# Mutational analysis of a nanobody against a type II secretion protein E domain

The target is the bacterial type II secretion system protein E domain-containing protein of Chloroflexi bacterium RBG_13_56_8b.

Target sequence: MVRRICPDCSHLIEAPVVEQIAYEKETGEKKTEFIYGTGCKSCAYTGYRGRIGIFEILTMSDTIRMMIANRVSSTEIRMQALKEGMVTMMNDGMRKVKGGITTPSEVLRNAYSTG

Starting nanobody (VHH), numbered sequentially along the chain: QVQLVESGGGSVQAGGSLRLSCAASGYTSSILFTAWFRQAPGKGDERVAVIGSSGRSTNYADSVKGRFTISQDNAKNTVYLQMNSLKPEDTALYYCASRTYTYDGLGPLNWGQGTQVTVSS

This is the structural model for those sequences.
Amino acid sequence: MVRRICPDCSHLIEAPVVEQIAYEKETGEKKTEFIYGTGCKSCAYTGYRGRIGIFEILTMSDTIRMMIANRVSSTEIRMQALKEGMVTMMNDGMRKVKGGITTPSEVLRNAYSTG
Amino acid sequence: QVQLVESGGGSVQAGGSLRLSCAASGYTSSILFTAWFRQAPGKGDERVAVIGSSGRSTNYADSVKGRFTISQDNAKNTVYLQMNSLKPEDTALYYCASRTYTYDGLGPLNWGQGTQVTVSS
């Protein structure tokens, strides 16, 4: 889950370089400005209001089923899923950043955070 | 931490001008943006203007567009609000706030204490 940008105080602002690099690395698109919430009463000046999920879904293809049956490593299964077009949690999150739904910082914190 | 100190407030007649300053100290390289807010008596806070740390991203409230200009001097770690064609309804406590970027993401707003602007009709 990531926080949604508050619609009442959203503005286009040049992002920190680390966020620009992470976005480009994940999407292949160069983007320097992103939408941020600057703060208002409706978001308690956090810049965020509400939450949205970010997801990664493995499709069980015949190839993937065969790999599981043959006890192929989870690393190799993941690489095959990526080759078959699986959208990673990071990629799904950055797509939502492009749509102005959340910030890169929310995606980076939640897509890497396991614990 | 980032500390903010406002200056430049005062009294002016309608149609006049003032320039507010927001001087930042501390870990100023981590600032993502700085905003000016104002609070008039009996009213809630209004976000007046925002400037990104690069100076290239600016946004204004509709109530001040064309009259106020936000700018910065990064060498002095100072953000300015040039207020022209002032009206009595611009009377308020003006204060700046900044948001920093850290390894844990966006921090909370760092608030200044404010500077009073009074516009007489």

All structures and outcomes here are computational predictions that have not been tested by experiment.

## 1. Leu32Val

Leu32Val greatly reduces predicted target engagement relative to the starting design, which is the first baseline. In the binder's CDR1, Leu32 rests against target Ile13, Ala15, Pro16 and Tyr36, whereas the valine design has no reliable placement. Valine is also hydrophobic, but is probably too short to span this patch.

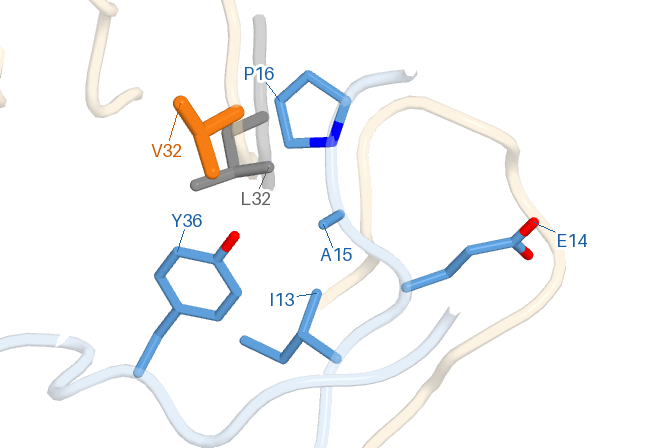
Leu32Val, with the old side chain in gray, the new one in orange, and target residues including Ile13, Pro16 and Tyr36 in blue. The close-ups each come from a single predicted structure, whose polar contacts are dashed; the text goes by what most predictions agree on, which may be fewer bonds.

## 2. Val50Pro

After Val50Pro, modelled binding moves sharply downward. Val50 in CDR2 makes a small packing contact with target Thr38, and with proline no convincing complex forms. Proline lacks an amide hydrogen and restricts the backbone, so it may distort the surrounding structure as well as this contact.

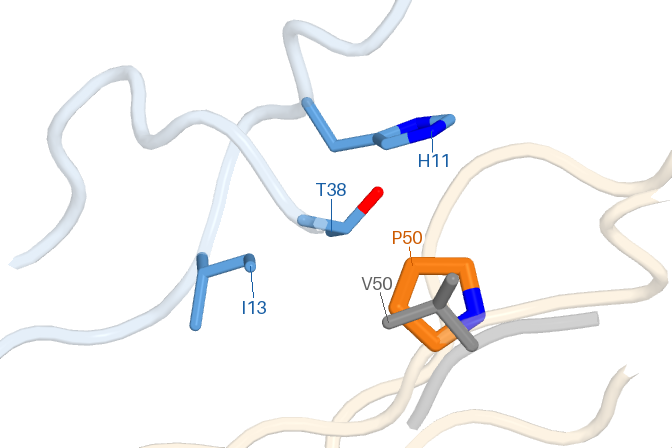
Val50Pro beside target His11, Ile13 and Thr38.

## 3. Arg99Ser

Where Arg99Ser is made, predicted affinity falls. Arg99 in CDR3 lies against target Thr46 and hydrogen-bonds to the backbone of target Tyr45 and Thr46. The serine design has no dependable binding position, plausibly because its short side chain cannot reach that loop.

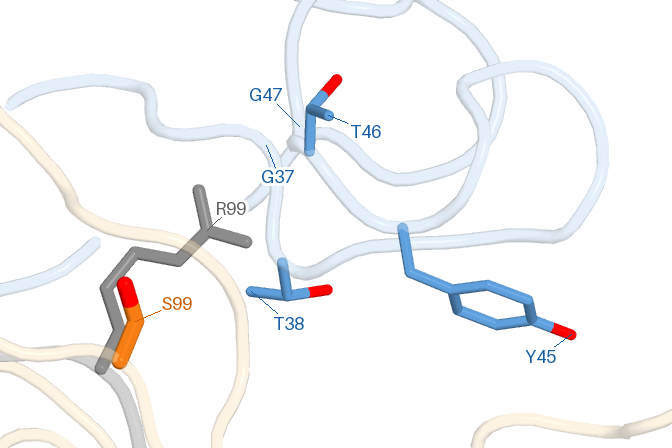
Arg99Ser with target Gly37, Thr38, Tyr45 and Thr46.

## 4. Phe33Asp

With Phe33Asp, affinity is expected to decrease steeply. The CDR1 phenylalanine covers target Ile13 and Thr38, while the aspartate design cannot be placed with confidence. The likely cost is twofold: the ring's packing is lost, and a charge that prefers water faces a largely nonpolar surface.

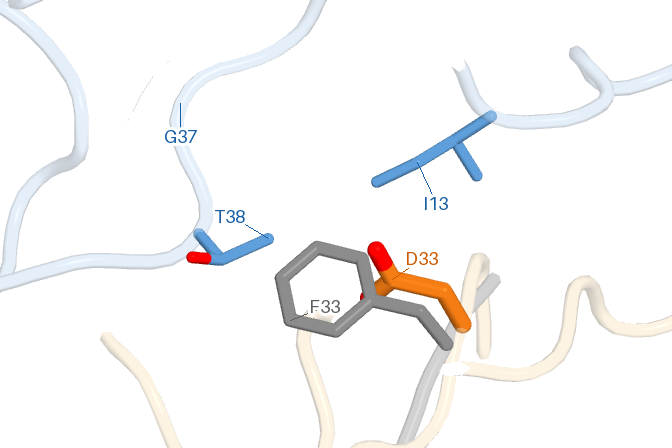
Phe33Asp near target Ile13, Gly37 and Thr38.

## 5. Asn59His

The predicted effect of Asn59His on binding is favorable. Asn59 in CDR2 sits against target His11; histidine keeps this contact and adds a hydrogen bond to the backbone of target Leu12. A ring with polar nitrogens seems well suited to a strand that offers both packing surface and a free backbone group.

Elsewhere, the backbone of binder Asp104 gains a hydrogen bond to target Arg109. Binder Arg47 loses its packing against target His11, and binder Tyr101 its hydrogen bond to target Glu19. This design becomes the baseline.

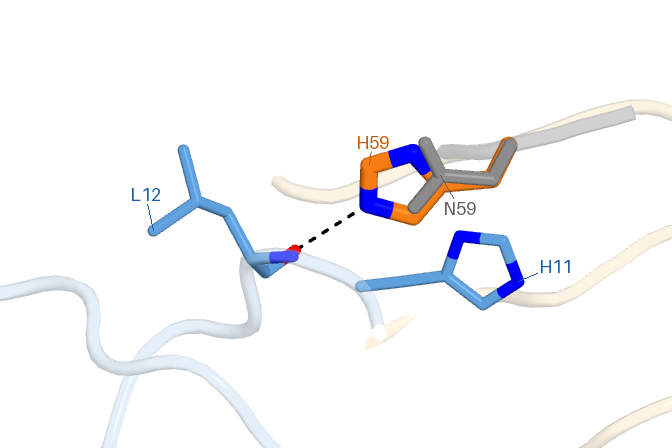
Asn59His next to target His11 and Leu12.

## 6. Leu106Val

Leu106Val leaves computed engagement far below that of the new baseline. Leu106 in CDR3 nestles against target Tyr36 and Tyr48, but valine only grazes target Arg3, Tyr48 and Ser105. As at binder position 32, leucine's extra reach appears necessary to meet the hydrophobic surface.

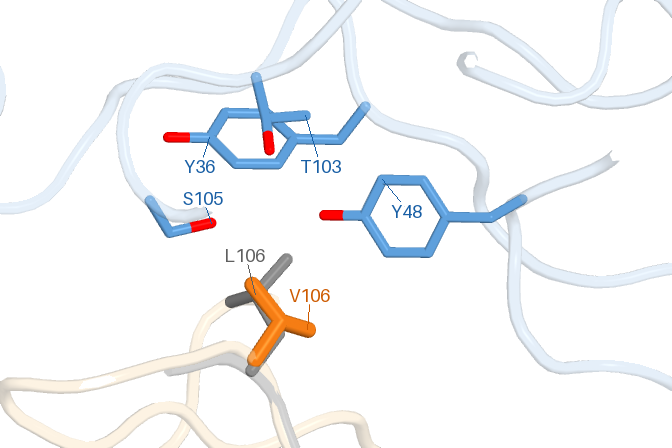
Leu106Val among target Tyr36, Tyr48, Thr103 and Ser105.

## 7. Arg99Tyr

According to the model, binding drops a long way after Arg99Tyr. In this baseline, Arg99 hydrogen-bonds to the target backbone at Gly37, Tyr45 and Thr46 and leans on Thr46. Tyrosine yields no trustworthy complex, which suggests that a large side chain is not enough. Neither it nor serine reproduces arginine's flexible reach and array of hydrogen-bond donors.

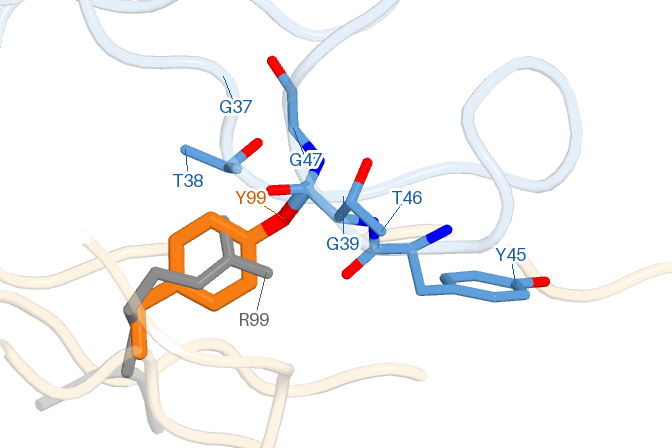
Arg99Tyr with target Gly37 to Gly39 and Tyr45 to Gly47.

## 8. Tyr101Thr

With Tyr101Thr in place, modelled affinity declines. Both side chains at this CDR3 position contact target Pro16, so no lost partner explains the result. One possibility is that a flat aromatic face complements the proline ring better than a small branched group does.

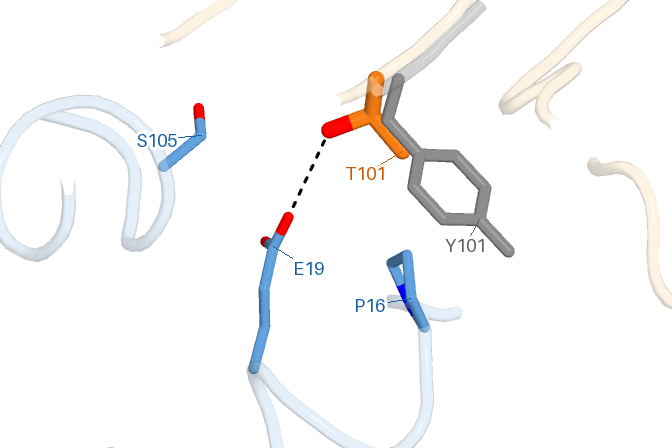
Tyr101Thr near target Pro16, Glu19 and Ser105.

## 9. Asp104Glu

Affinity is predicted to stay about the same with Asp104Glu. The backbone of Asp104 in CDR3 hydrogen-bonds to target Arg109, whereas glutamate merely brushes that residue; binder Arg99 also loses its packing against target Thr46. The contacts do not explain why these losses cost so little. The baseline keeps aspartate.

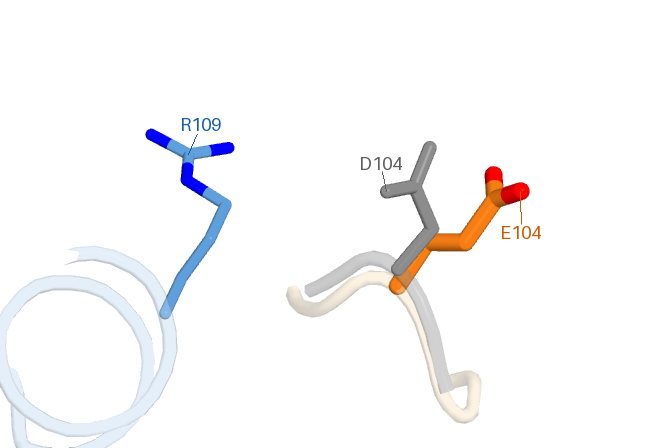
Asp104Glu beside target Arg109.

## 10. Gly52Leu/Arg99Thr

The computed effect of Gly52Leu/Arg99Thr is strongly unfavorable. In the baseline, Gly52 in CDR2 lightly touches target Ile13, and Arg99 holds the target backbone at Gly37, Tyr45 and Thr46. The double mutant has no well-defined bound arrangement. Leucine may crowd the target strand, and threonine is probably too short to replace arginine, but their contributions cannot be separated.

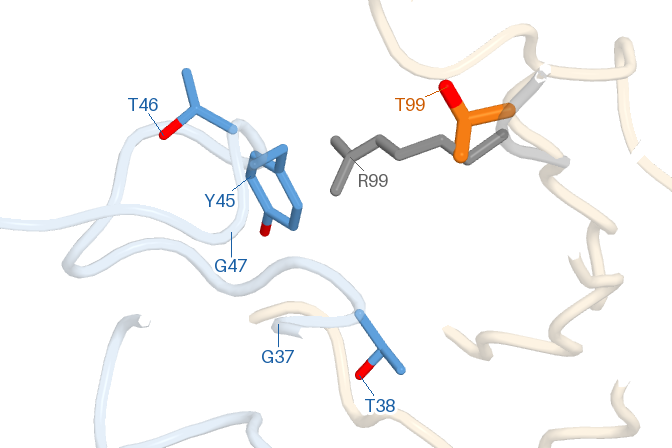
Arg99Thr in the double mutant, superimposed on the earlier design's pose, with target Gly37, Tyr45 and Thr46.

## 11. Tyr101Gln

Tyr101Gln markedly reduces predicted engagement. Glutamine, like tyrosine, lies against target Pro16, so the contacts again leave the loss unexplained. Together with the threonine result, it suggests that the aromatic ring supplies something these smaller polar side chains cannot.

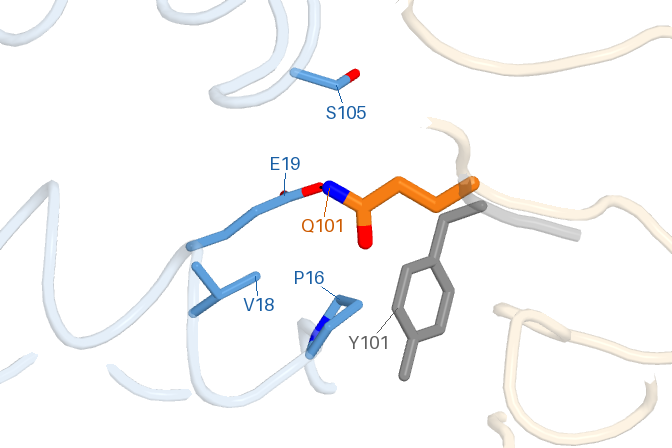
Tyr101Gln with target Pro16, Val18, Glu19 and Ser105.

## 12. Arg56Asn

Modelled binding moves downward after Arg56Asn. Arg56 in CDR2 forms a salt bridge with target Glu14, which asparagine replaces with a hydrogen bond. Because the partner is unchanged, the loss of charge pairing is the likeliest cause.

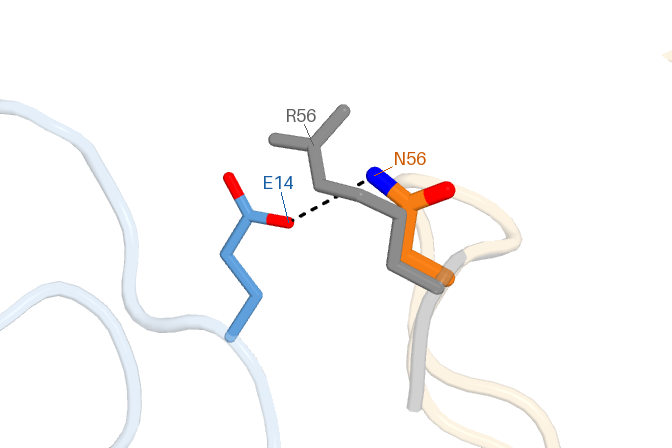
Arg56Asn next to target Glu14.

## 13. Gly105Phe

Where Gly105Phe is introduced, predicted affinity climbs. Binder Gly105 in CDR3 scarcely meets target Ser105, whereas phenylalanine settles against Arg109 on a target helix. Arginine offers an aliphatic stem and a flat charged end, both good partners for an aromatic ring, so the mutation plausibly covers underused surface.

Binder Tyr101 also regains its hydrogen bond to target Glu19. Binder Leu32 loses its packing with target Pro16, and the backbone of binder Asp104 its bond to target Arg109. The baseline now carries Asn59His/Gly105Phe.

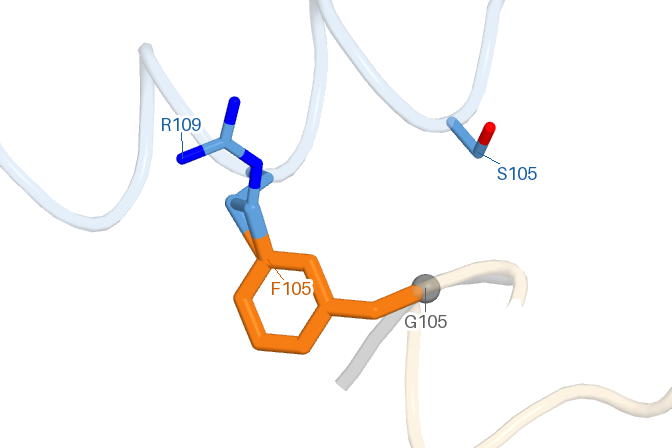
Gly105Phe beside target Ser105 and Arg109.

## 14. Phe33Trp

With Phe33Trp, affinity is expected to decrease substantially. Phe33 fits against target Ile13 and Thr38, but the tryptophan design finds no reliable position on the target. Its larger ring system may not fit the space. Taken with the aspartate result, this points to a site that selects for both size and nonpolar character.

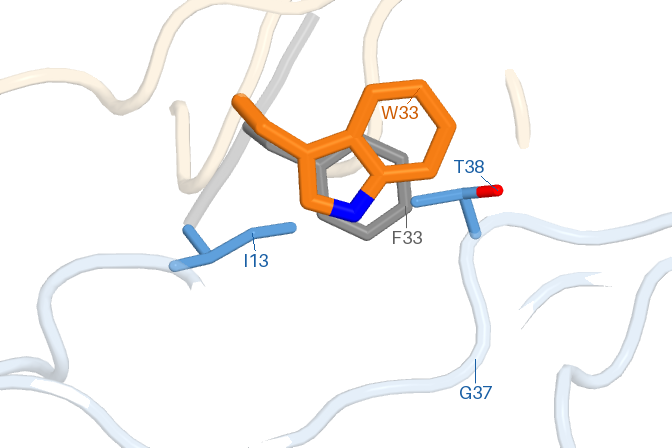
Phe33Trp near target Ile13, Gly37 and Thr38.

## 15. Asp104Gln

Asp104Gln has an unfavorable effect on predicted binding. In the current baseline, Asp104 rests on target Tyr112; glutamine keeps that contact and also reaches target Arg109. Binder Leu32 and Leu106 recover packing with target Pro16 and Tyr48, respectively. These gains do not account for the decline, and they show that added contacts need not make a better design.

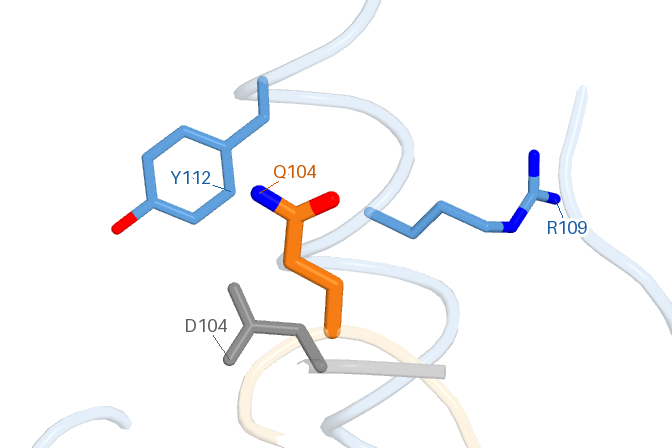
Asp104Gln with target Arg109 and Tyr112.

## 16. Gly52Glu/Asp104Asn

Gly52Glu/Asp104Asn severely reduces computed engagement. Beforehand, Gly52 just reaches target Ile13 and Asp104 lies against target Tyr112; afterward, the binder's placement is uncertain. Glutamate could be crowded, or repelled by target Glu14 and Glu33. Neither mutation is tested alone, however, so the asparagine may also contribute.

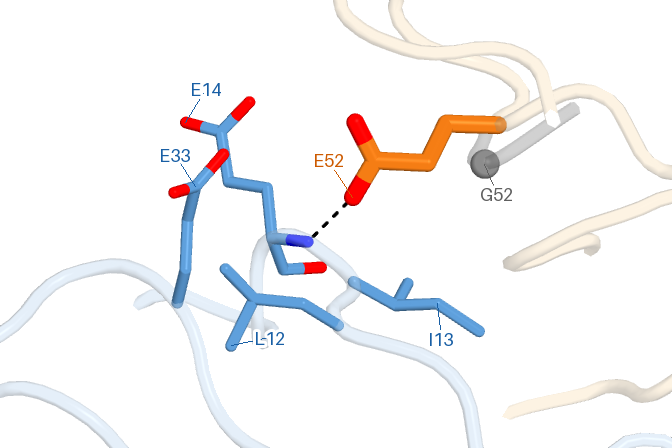
Gly52Glu among target Leu12, Ile13, Glu14 and Glu33.

## 17. Tyr103Gly/Asp104Phe

After Tyr103Gly/Asp104Phe, modelled binding moves upward. Binder position 103 makes no persistent target contact as either residue. At position 104, aspartate rests only on target Tyr112, while phenylalanine lies among Val18, Leu108, Arg109 and Tyr112 on the target's helices.

Covering this largely hydrophobic patch is a plausible source of the gain, but glycine may also help by letting CDR3 bend differently. The improvement therefore belongs to the pair, and both mutations join the baseline.

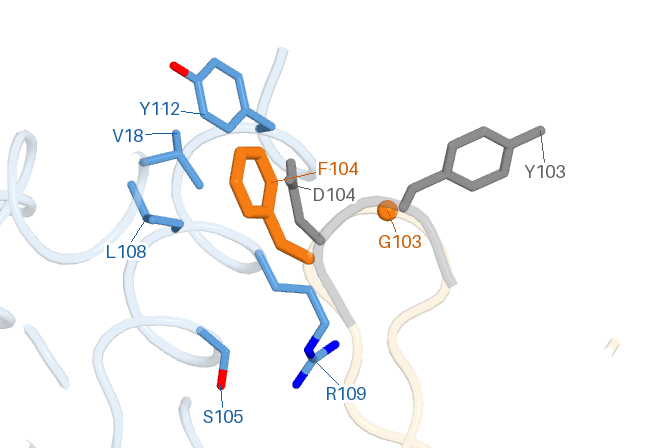
Tyr103Gly/Asp104Phe with target Val18, Leu108, Arg109 and Tyr112.

## 18. Leu109His

Where Leu109His is made, predicted affinity falls sharply. Binder Leu109 in CDR3 sits against target Tyr45, and the histidine design gives no credible complex. The more polar side chain probably disrupts the hydrophobic packing around this tyrosine, in which binder Trp111 also takes part. The baseline keeps leucine.

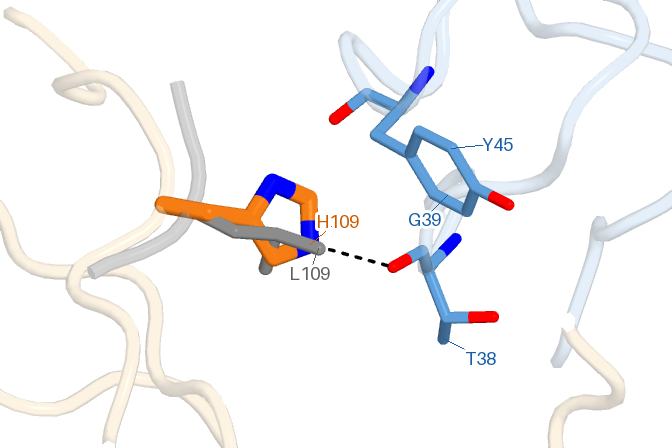
Leu109His near target Thr38, Gly39 and Tyr45.

## What the predictions favor

The best design overall carries Asn59His/Tyr103Gly/Asp104Phe/Gly105Phe. It is predicted to bind far better than the starting nanobody, with a confidently modelled interface.

Final sequence: QVQLVESGGGSVQAGGSLRLSCAASGYTSSILFTAWFRQAPGKGDERVAVIGSSGRSTHYADSVKGRFTISQDNAKNTVYLQMNSLKPEDTALYYCASRTYTGFFLGPLNWGQGTQVTVSS

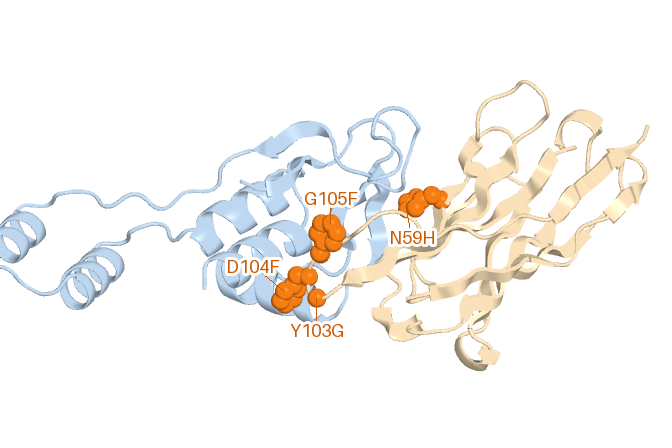
The whole final complex, with the target in pale blue, the binder in pale orange and side chains that differ from the start as orange spheres.

The predictions favor closely fitted nonpolar side chains at the core of the interface. Binder Leu32 meets target Ile13 and Tyr36, Phe33 meets target Ile13 and Thr38, and Val50 meets target Thr38. In CDR3, Leu106 rests on target Tyr36 and Leu109 on target Tyr45. Framework residues Phe37, Asp45 and Trp111 also contact target Tyr45, and framework Arg47 hydrogen-bonds to target His11, Thr38 and Gly39, although no mutation tests these four positions.

Among the binder's polar contacts, the predictions favor arginine at 99 to reach the target's backbone, arginine at 56 to pair with target Glu14, and histidine at 59 to engage target His11 and the Leu12 backbone. Toward the target's helices, they favor aromatic residues in CDR3: Tyr101 at target Pro16 and Glu19, Phe105 at target Arg109 and nearby Arg3, and Phe104, accompanied by Gly103, on the patch around target Leu108 and Tyr112.

The same predictions argue against shortening the binder's leucines at 32 and 106, placing aspartate or tryptophan at 33, introducing proline at 50 or histidine at 109, and giving up Arg56, Arg99 or the Tyr101 ring. At 104, glutamate brings no gain and glutamine is worse than aspartate. Glycine remains the cautious choice at 52, although larger residues there are tested only alongside other mutations.